The target was a tetratricopeptide repeat protein from Micrococcaceae.

Target sequence: MYEWASVHDFLGSETEAIPLYRLALDAGLDDRRLPQALIQLASSLRNVGEFEAAIQVLGHVEENDVTGDAHFAFLALALFDAGRPDQALRVALQALAKTLPLYRRAVTGYAAELPPSC

Starting minibinder sequence: SDAEEIEERIEALVAFAIGGMQGFREFAEEHGPDSPETKARKPVFRERLRKQIEMILSLARELRELREEEHHH

The predicted pose of the binder on its target:
């Protein structure tokens, strides 16, 4: 189920991939596969113009060793496409600040000037 | 080092993105958010900001990879 949705997404058939991702999620995925499946579902939702749904799905992503912070990139792009560019920039800056030893305080300060996505 | 160079690029890019956001907000307040002037500028601002966000995310990933390589040292 999940592999078929990934093939459809790879082929650019997102409208067919979305229900397959949802069925795979309903059937249950292990902790390793769950974040990647949510990110791929959100990417497909964003590509078909379902930006708010993509944002909602990305809110359920938990970081793991496989996907790391990748969901923040997808969240920032979905927020941007949803017409929330200030929230998108905040998310991008927050993801960046986690990786910085130098300039972390400055970048965190810039992010705090932007509205949260909730 | 390479990490320091990337961090300097990131700080400059962040400052440009924040300054661009503030500049567009001030322009929209001055001319009205629905004015012809603001509507004409909005697509250019949005396209630039999208590229800046994508660059920020790309550099953050690159910096994370460099830090992980240093910790294997």

All structures and effects on binding described here were computed predictions, not measurements.

## Step 1: Glu7Asp and Leu57Phe

With the binder mutations Glu7Asp and Leu57Phe, predicted binding went down. In the starting design, the first baseline, Glu7 of helix 1 lay against target Leu100 and Tyr103, and Leu57 of helix 2 against target Ala73 and Ala92. The variant could not be placed reliably on the target. Lost reach at position 7 or crowding at 57 could have been responsible, and neither mutation was kept.

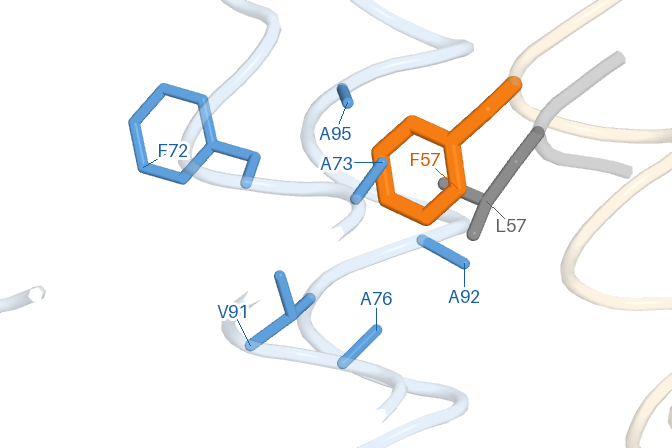
Leu57Phe near target Phe72, Ala73, Ala76 and Ala92, with the old side chain gray, the new one orange and target residues blue. Only one of the repeated predictions is pictured each time, with dashes for its possible hydrogen bonds; the discussion ignores those that don't recur across predictions.

## Step 2: His71Lys

Under His71Lys, the modelled interaction was essentially unaffected. Neither side chain made a lasting target contact from this site at the end of helix 2. Binder Leu49 lost its contact with target Pro85 at no evident cost, and the baseline stood.

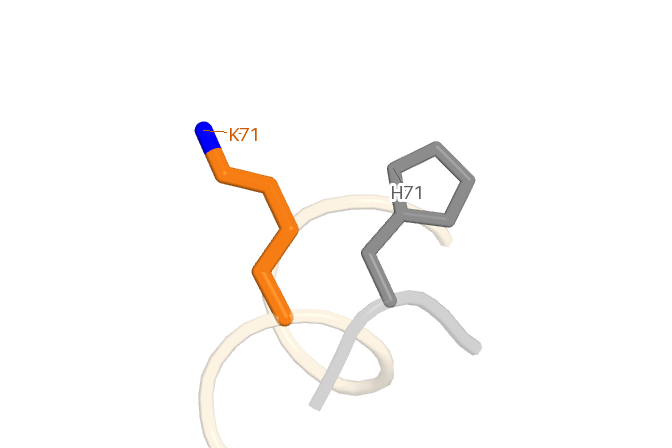
His71Lys, with no target residue near enough to be shown.

## Step 3: Ala60Glu

Predicted binding strength for Ala60Glu was lower than for the baseline. Ala60 in helix 2 had rested on target Leu96, and the variant had no dependable binding arrangement. A larger, charged side chain was probably hard to accommodate against this nonpolar surface, so alanine stayed.

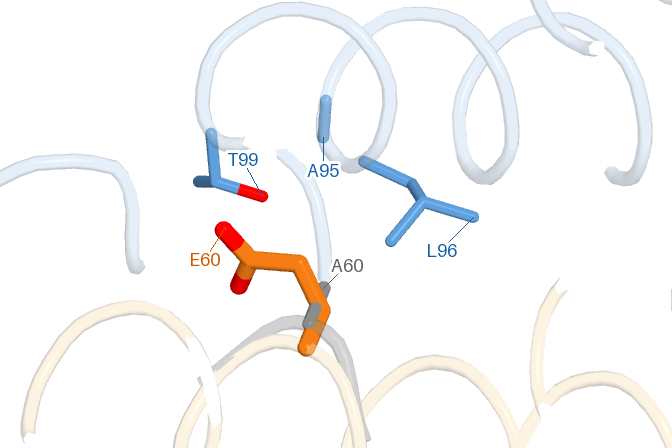
Ala60Glu laid onto the earlier design's pose, beside target Ala95, Leu96 and Thr99.

## Step 4: Ala3Ile and Gln22Arg

The variant carrying Ala3Ile and Gln22Arg was compared with the baseline, and its predicted binding was judged far better. Both sites lay in helix 1, and neither had held a steady target contact. Ile3 still had none, whereas Arg22 formed a salt bridge with target Glu113. This charge pair was the likelier source of the gain, although the mutations were not tested separately. Both entered the baseline.

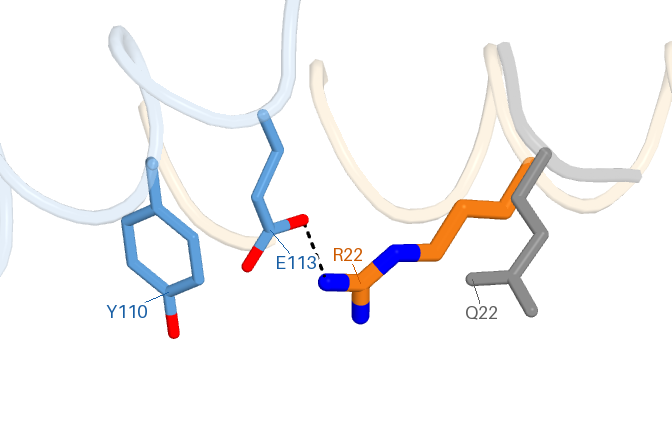
Gln22Arg with target Tyr110 and Glu113.

## Step 5: Ala15Pro

With Ala15Pro, computed binding went up sharply. Ala15 in helix 1 had made no persistent contact, but proline packed against target Tyr110, and binder Leu63 picked up a contact with target Leu100. Proline usually destabilizes a helix because it lacks a backbone amide hydrogen. Its ring pairs well with aromatic side chains, however, and that benefit may have outweighed the cost. Pro15 was carried forward.

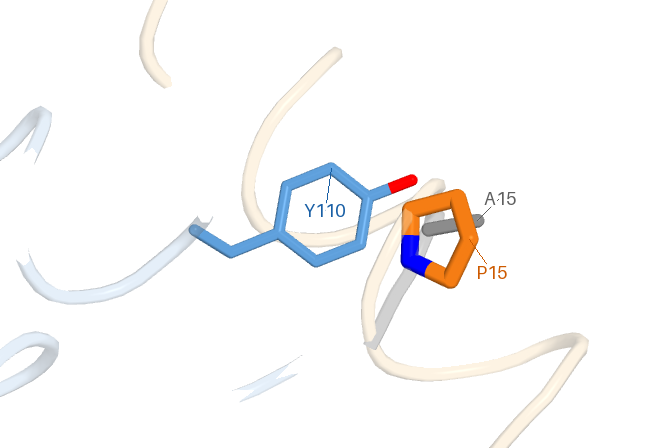
Ala15Pro beside target Tyr110.

## Step 6: Glu7His and Leu59Gln

Under Glu7His and Leu59Gln, the interaction was predicted to be disfavored. His7 met target Leu102 and Tyr103, just as Glu7 did in the baseline, while position 59 in helix 2 only grazed target Leu96 with either side chain. Binder Leu57 even gained a contact with target Leu77, and binder Arg67 a hydrogen bond to the backbone of target Lys98. The contacts did not explain the decline, and the pair was dropped.

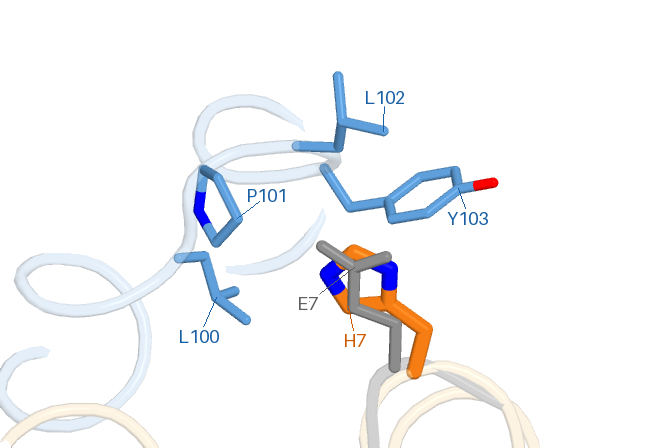
Glu7His with target Leu100, Pro101, Leu102 and Tyr103.

## Step 7: Arg50Ile and Leu63Gln

Modelled binding for Arg50Ile with Leu63Gln was far weaker than for the baseline. In helix 2, Arg50 had leaned on target Phe80 and formed a salt bridge with target Asp81, despite the like charge of target Arg46 nearby. Binder Leu63 had covered target Thr99 and Leu100. No trustworthy complex emerged for the variant. Removing the charge pair or making a nonpolar contact polar could each have hurt, and both mutations were discarded.

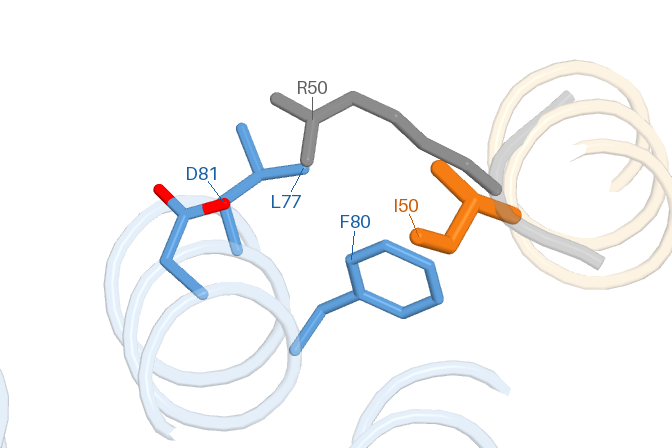
Arg50Ile superimposed on the earlier design's pose, near target Leu77, Phe80 and Asp81.

## Step 8: Met21Ala

Set against the baseline, Met21Ala was judged far worse in predicted binding. Met21 had extended from helix 1 to target Asp86 and Leu89, and with alanine the binder's placement became uncertain. A methyl group was presumably too short to span that gap. Methionine was retained.

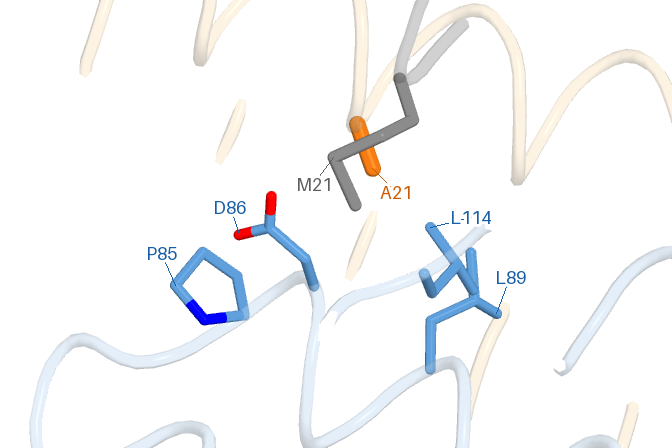
Met21Ala with target Pro85, Asp86, Leu89 and Leu114.

## Step 9: Leu57Met

With Leu57Met, predicted binding fell steeply. Leu57 had fitted against target Ala73, Ala76 and Ala92; methionine gave up Ala76 and reached target Phe72 and Ala95. Binder Ile18 gained target Leu89, but binder Ile53 and Ile56 lost target Phe80 and Leu93, respectively. The longer, unbranched chain apparently disturbed neighboring packing, suggesting that shape mattered as well as hydrophobicity. Leucine stayed.

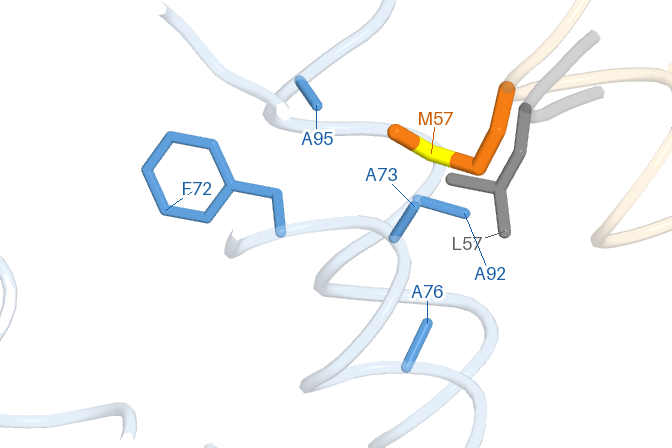
Leu57Met among target Phe72, Ala73, Ala76, Ala92 and Ala95.

## Step 10: Glu11Phe

Under Glu11Phe, the computed interaction was disfavored. Glu11 in helix 1 had both packed against target Tyr103 and hydrogen-bonded to it. Phenylalanine, having no polar side-chain group, preserved only the packing. New contacts from binder Arg64 to target Asp69 and Thr99 seemingly did not repay the lost bond, and the baseline was unchanged.

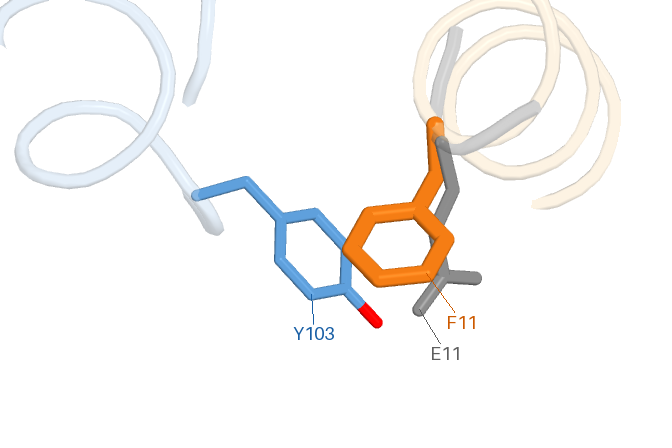
Glu11Phe beside target Tyr103.

## Step 11: Arg46Ile

Expected binding strength for the binder mutation Arg46Ile was far below that of the baseline. This helix 2 arginine had lain against target Phe80 and hydrogen-bonded to its backbone. Isoleucine touched target Phe80 and Pro85, but its side chain could not donate a hydrogen bond. The polar link appeared to be worth more than the added packing, and arginine was kept.

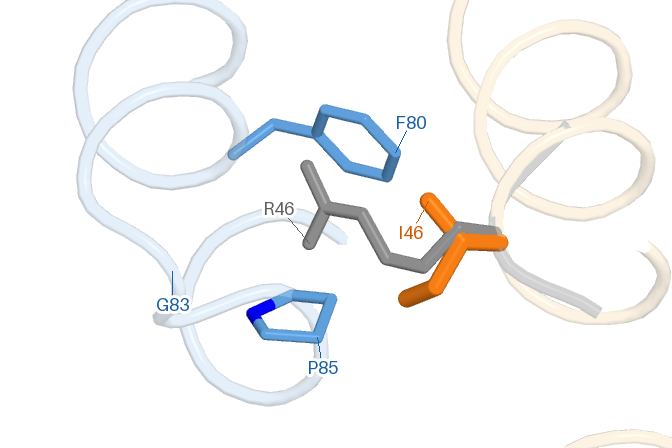
Arg46Ile with target Phe80, Gly83 and Pro85.

## Step 12: Pro15Met and Leu57Ile

When Pro15Met with Leu57Ile was weighed against the baseline, its modelled binding was much worse. Met15 still contacted target Tyr110, but Ile57 held only target Ala73 of the three alanines that leucine had reached. Binder Glu7 also came away from target Leu102 and Tyr103. Branching nearer the backbone may have spoiled the fit at 57, or removing proline may have shifted helix 1. The effects could not be separated, and neither mutation was adopted.

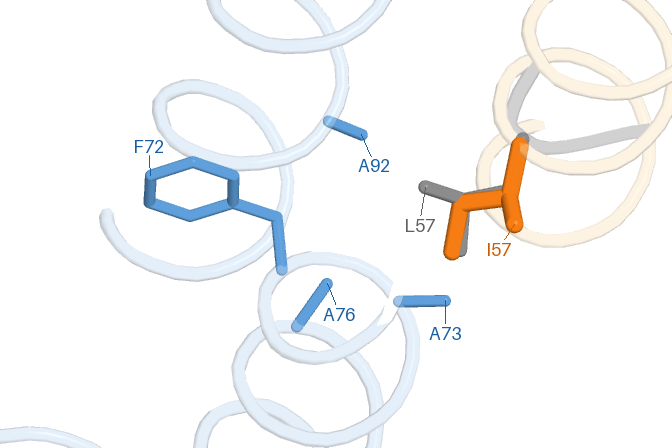
Leu57Ile near target Phe72, Ala73, Ala76 and Ala92.

## Step 13: Leu63Tyr

With Leu63Tyr, predicted binding went down. Tyrosine maintained leucine's contacts with target Thr99 and Leu100 and added target Pro101. Binder Arg64 gained target Thr99, while binder Glu7 lost target Leu102. The bulky ring may have altered how this target loop sat against the binder, though the contacts gave no clear cause. Leu63 remained.

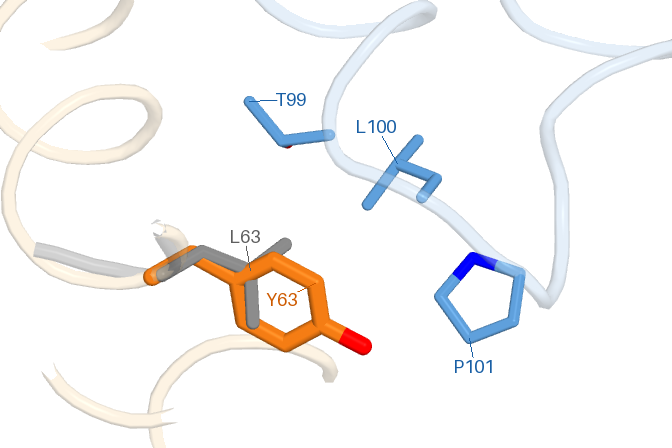
Leu63Tyr with target Thr99, Leu100 and Pro101.

## Step 14: Met21Tyr

Under Met21Tyr, the predicted interaction was about the same. Tyrosine kept the contact with target Asp86 and exchanged target Leu89 for Leu114; binder Ala17 also lost target Leu89. Read alongside Met21Ala, this suggested that position 21 needed a large side chain but allowed some freedom of shape. The baseline kept methionine.

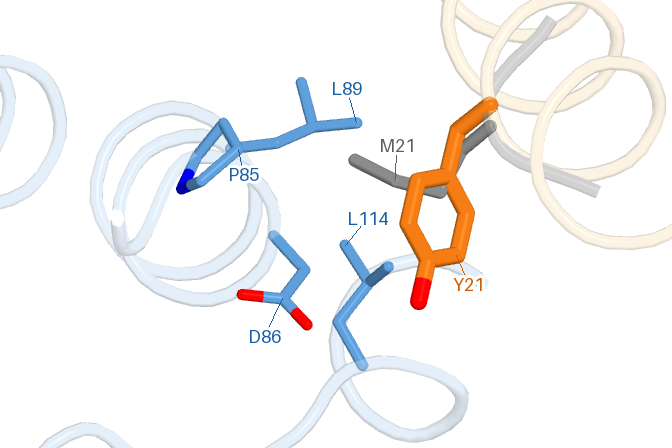
Met21Tyr among target Pro85, Asp86, Leu89 and Leu114.

## Step 15: Ile10Val

Computed binding strength for Ile10Val was higher than for the baseline. Ile10 in helix 1 had contacted target Leu96, whereas valine, one carbon smaller, met both Leu96 and Leu100. Binder Glu7 also gained packing against target Pro101 and a hydrogen bond to the backbone of target Leu102. Trimming the side chain probably let the helix settle closer to this loop. Val10 joined the baseline.

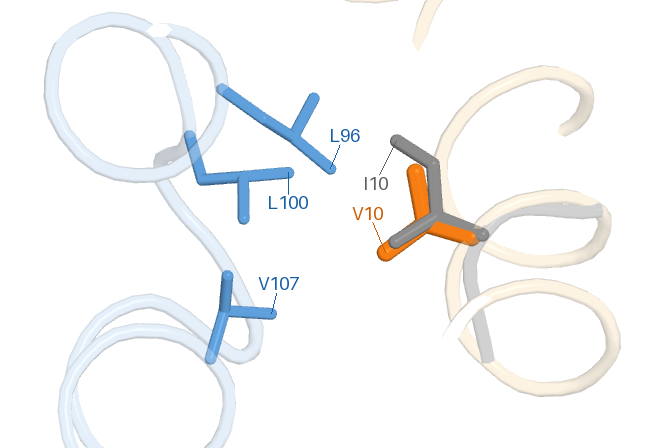
Ile10Val with target Leu96, Leu100 and Val107.

## Step 16: Arg50Asp

Arg50Asp was compared with the new baseline, and its predicted binding was judged far worse. The variant found no reliable position on the target. Aspartate might have relieved repulsion from target Arg46, but it could not pair with target Asp81 and offered little surface to target Phe80. Those losses probably dominated, and Arg50 was retained.

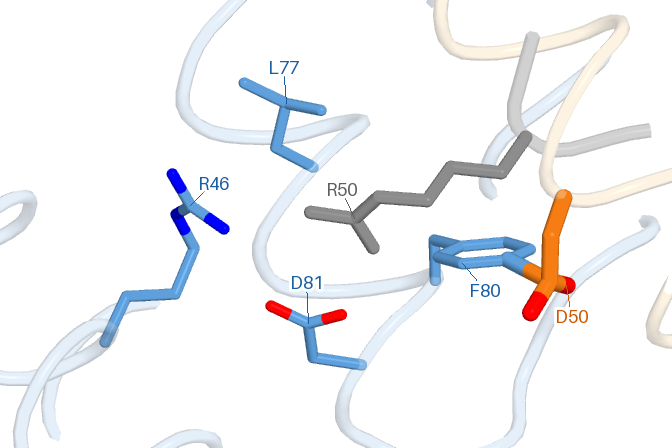
Arg50Asp near target Arg46, Leu77, Phe80 and Asp81.

## Step 17: Arg50Phe and Ile53Val

With Arg50Phe and Ile53Val, modelled binding dropped greatly. Phe50 lay against target Leu77 and Phe80 but gave up the salt bridge to target Asp81. One turn along helix 2, Ile53 had spanned target Phe80, Ala88 and Leu89, of which valine reached only Leu89. Either loss could have contributed, and the pair was set aside.

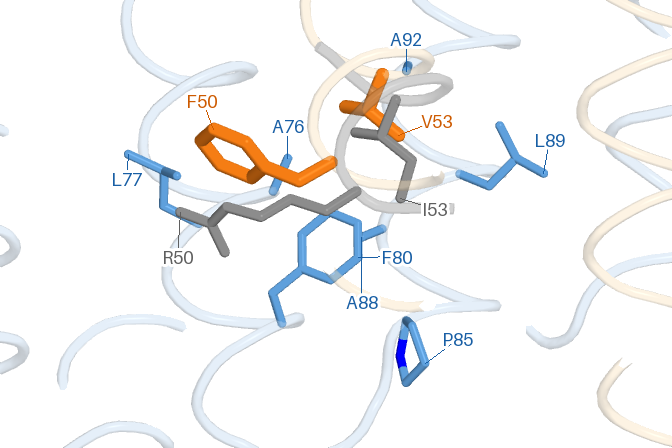
Arg50Phe and Ile53Val with target Leu77, Phe80, Ala88 and Leu89.

## Step 18: Glu54Asp

Under Glu54Asp, the interaction was expected to be largely unaffected. Both acids merely brushed target Leu77 from helix 2, so shortening the side chain while conserving its charge presumably disturbed little. Glu54 stayed in the baseline.

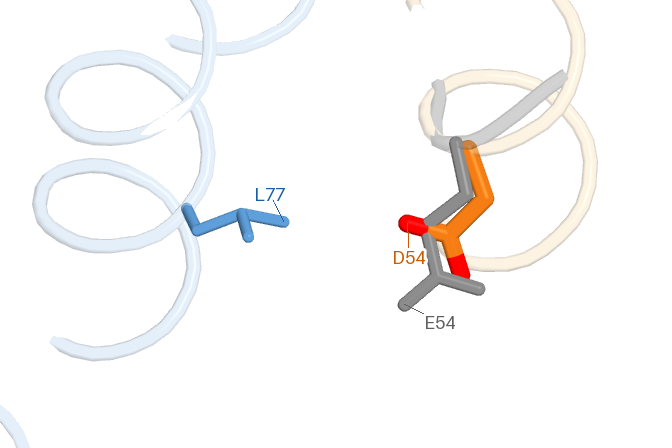
Glu54Asp beside target Leu77.

## Step 19: Leu49Phe and Arg64Tyr

Predicted binding for Leu49Phe with Arg64Tyr, both in helix 2, was far weaker than for the baseline. Phe49 kept leucine's contacts with target Phe80 and Pro85 and added target Leu89. Arg64 had only skimmed target Asp69 and Thr99, and tyrosine skimmed Thr99 alone. Binder Met21 gained target Leu114, but binder Ala17, Ile18 and Ile53 lost target Leu89, Leu114 and Phe80, respectively. The ring at 49 may have wedged the surfaces apart, although an effect of Tyr64 could not be excluded. Neither mutation was kept.

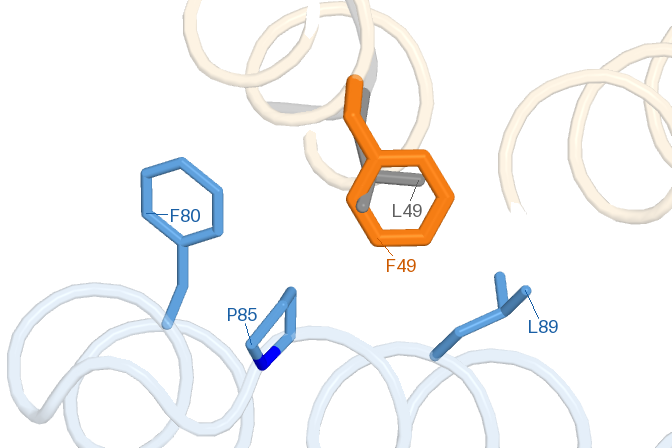
Leu49Phe with target Phe80, Pro85 and Leu89.

## What the predictions favored

The best design was the baseline established in step 15. It carried Ala3Ile, Ile10Val, Ala15Pro and Gln22Arg, had a confidently modelled interface, and was predicted to bind far better than the starting design.

Final sequence: SDIEEIEERVEALVPFAIGGMRGFREFAEEHGPDSPETKARKPVFRERLRKQIEMILSLARELRELREEEHHH

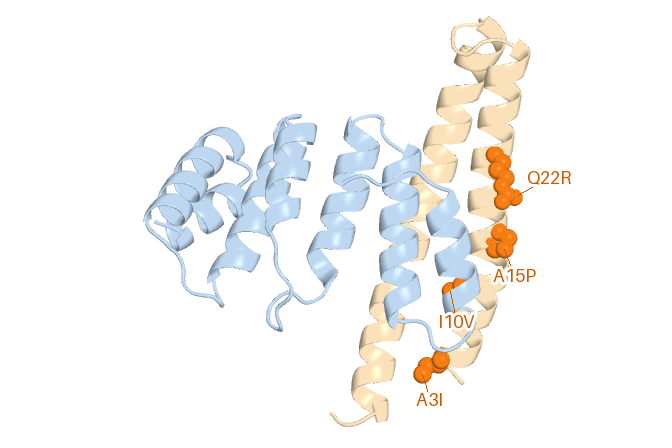
The final complex, with the target pale blue, the binder pale orange and side chains that differ from the start as orange spheres.

The predictions favored a closely fitted nonpolar face on both binder helices. In helix 1, Val10, Val14, Pro15, Ala17 and Ile18 covered the target's leucines and Tyr110, with valine preferred to isoleucine at 10 and proline to alanine at 15. Position 21 called for a large residue such as methionine or tyrosine. In helix 2, Leu49, Ile53, Ile56, Leu57, Ala60 and Leu63 completed the face, with leucine the best of the residues tried at 57 and 63.

Around this face, the predictions favored polar side chains matched to specific partners: binder Glu7 with the backbone of target Leu102, Glu11 with target Tyr103, Arg46 with the backbone of target Phe80, and Arg50 with target Asp81. Binder Arg22 with target Glu113 probably belonged in this group too.

The changes to avoid were exchanging those polar links for hydrophobic contacts, placing an acid at binder position 50 or 60, and cutting position 21 back to alanine. Longer or bulkier side chains at 57 and 63, and possibly 49, were also disfavored in the predictions, even when they touched more of the target.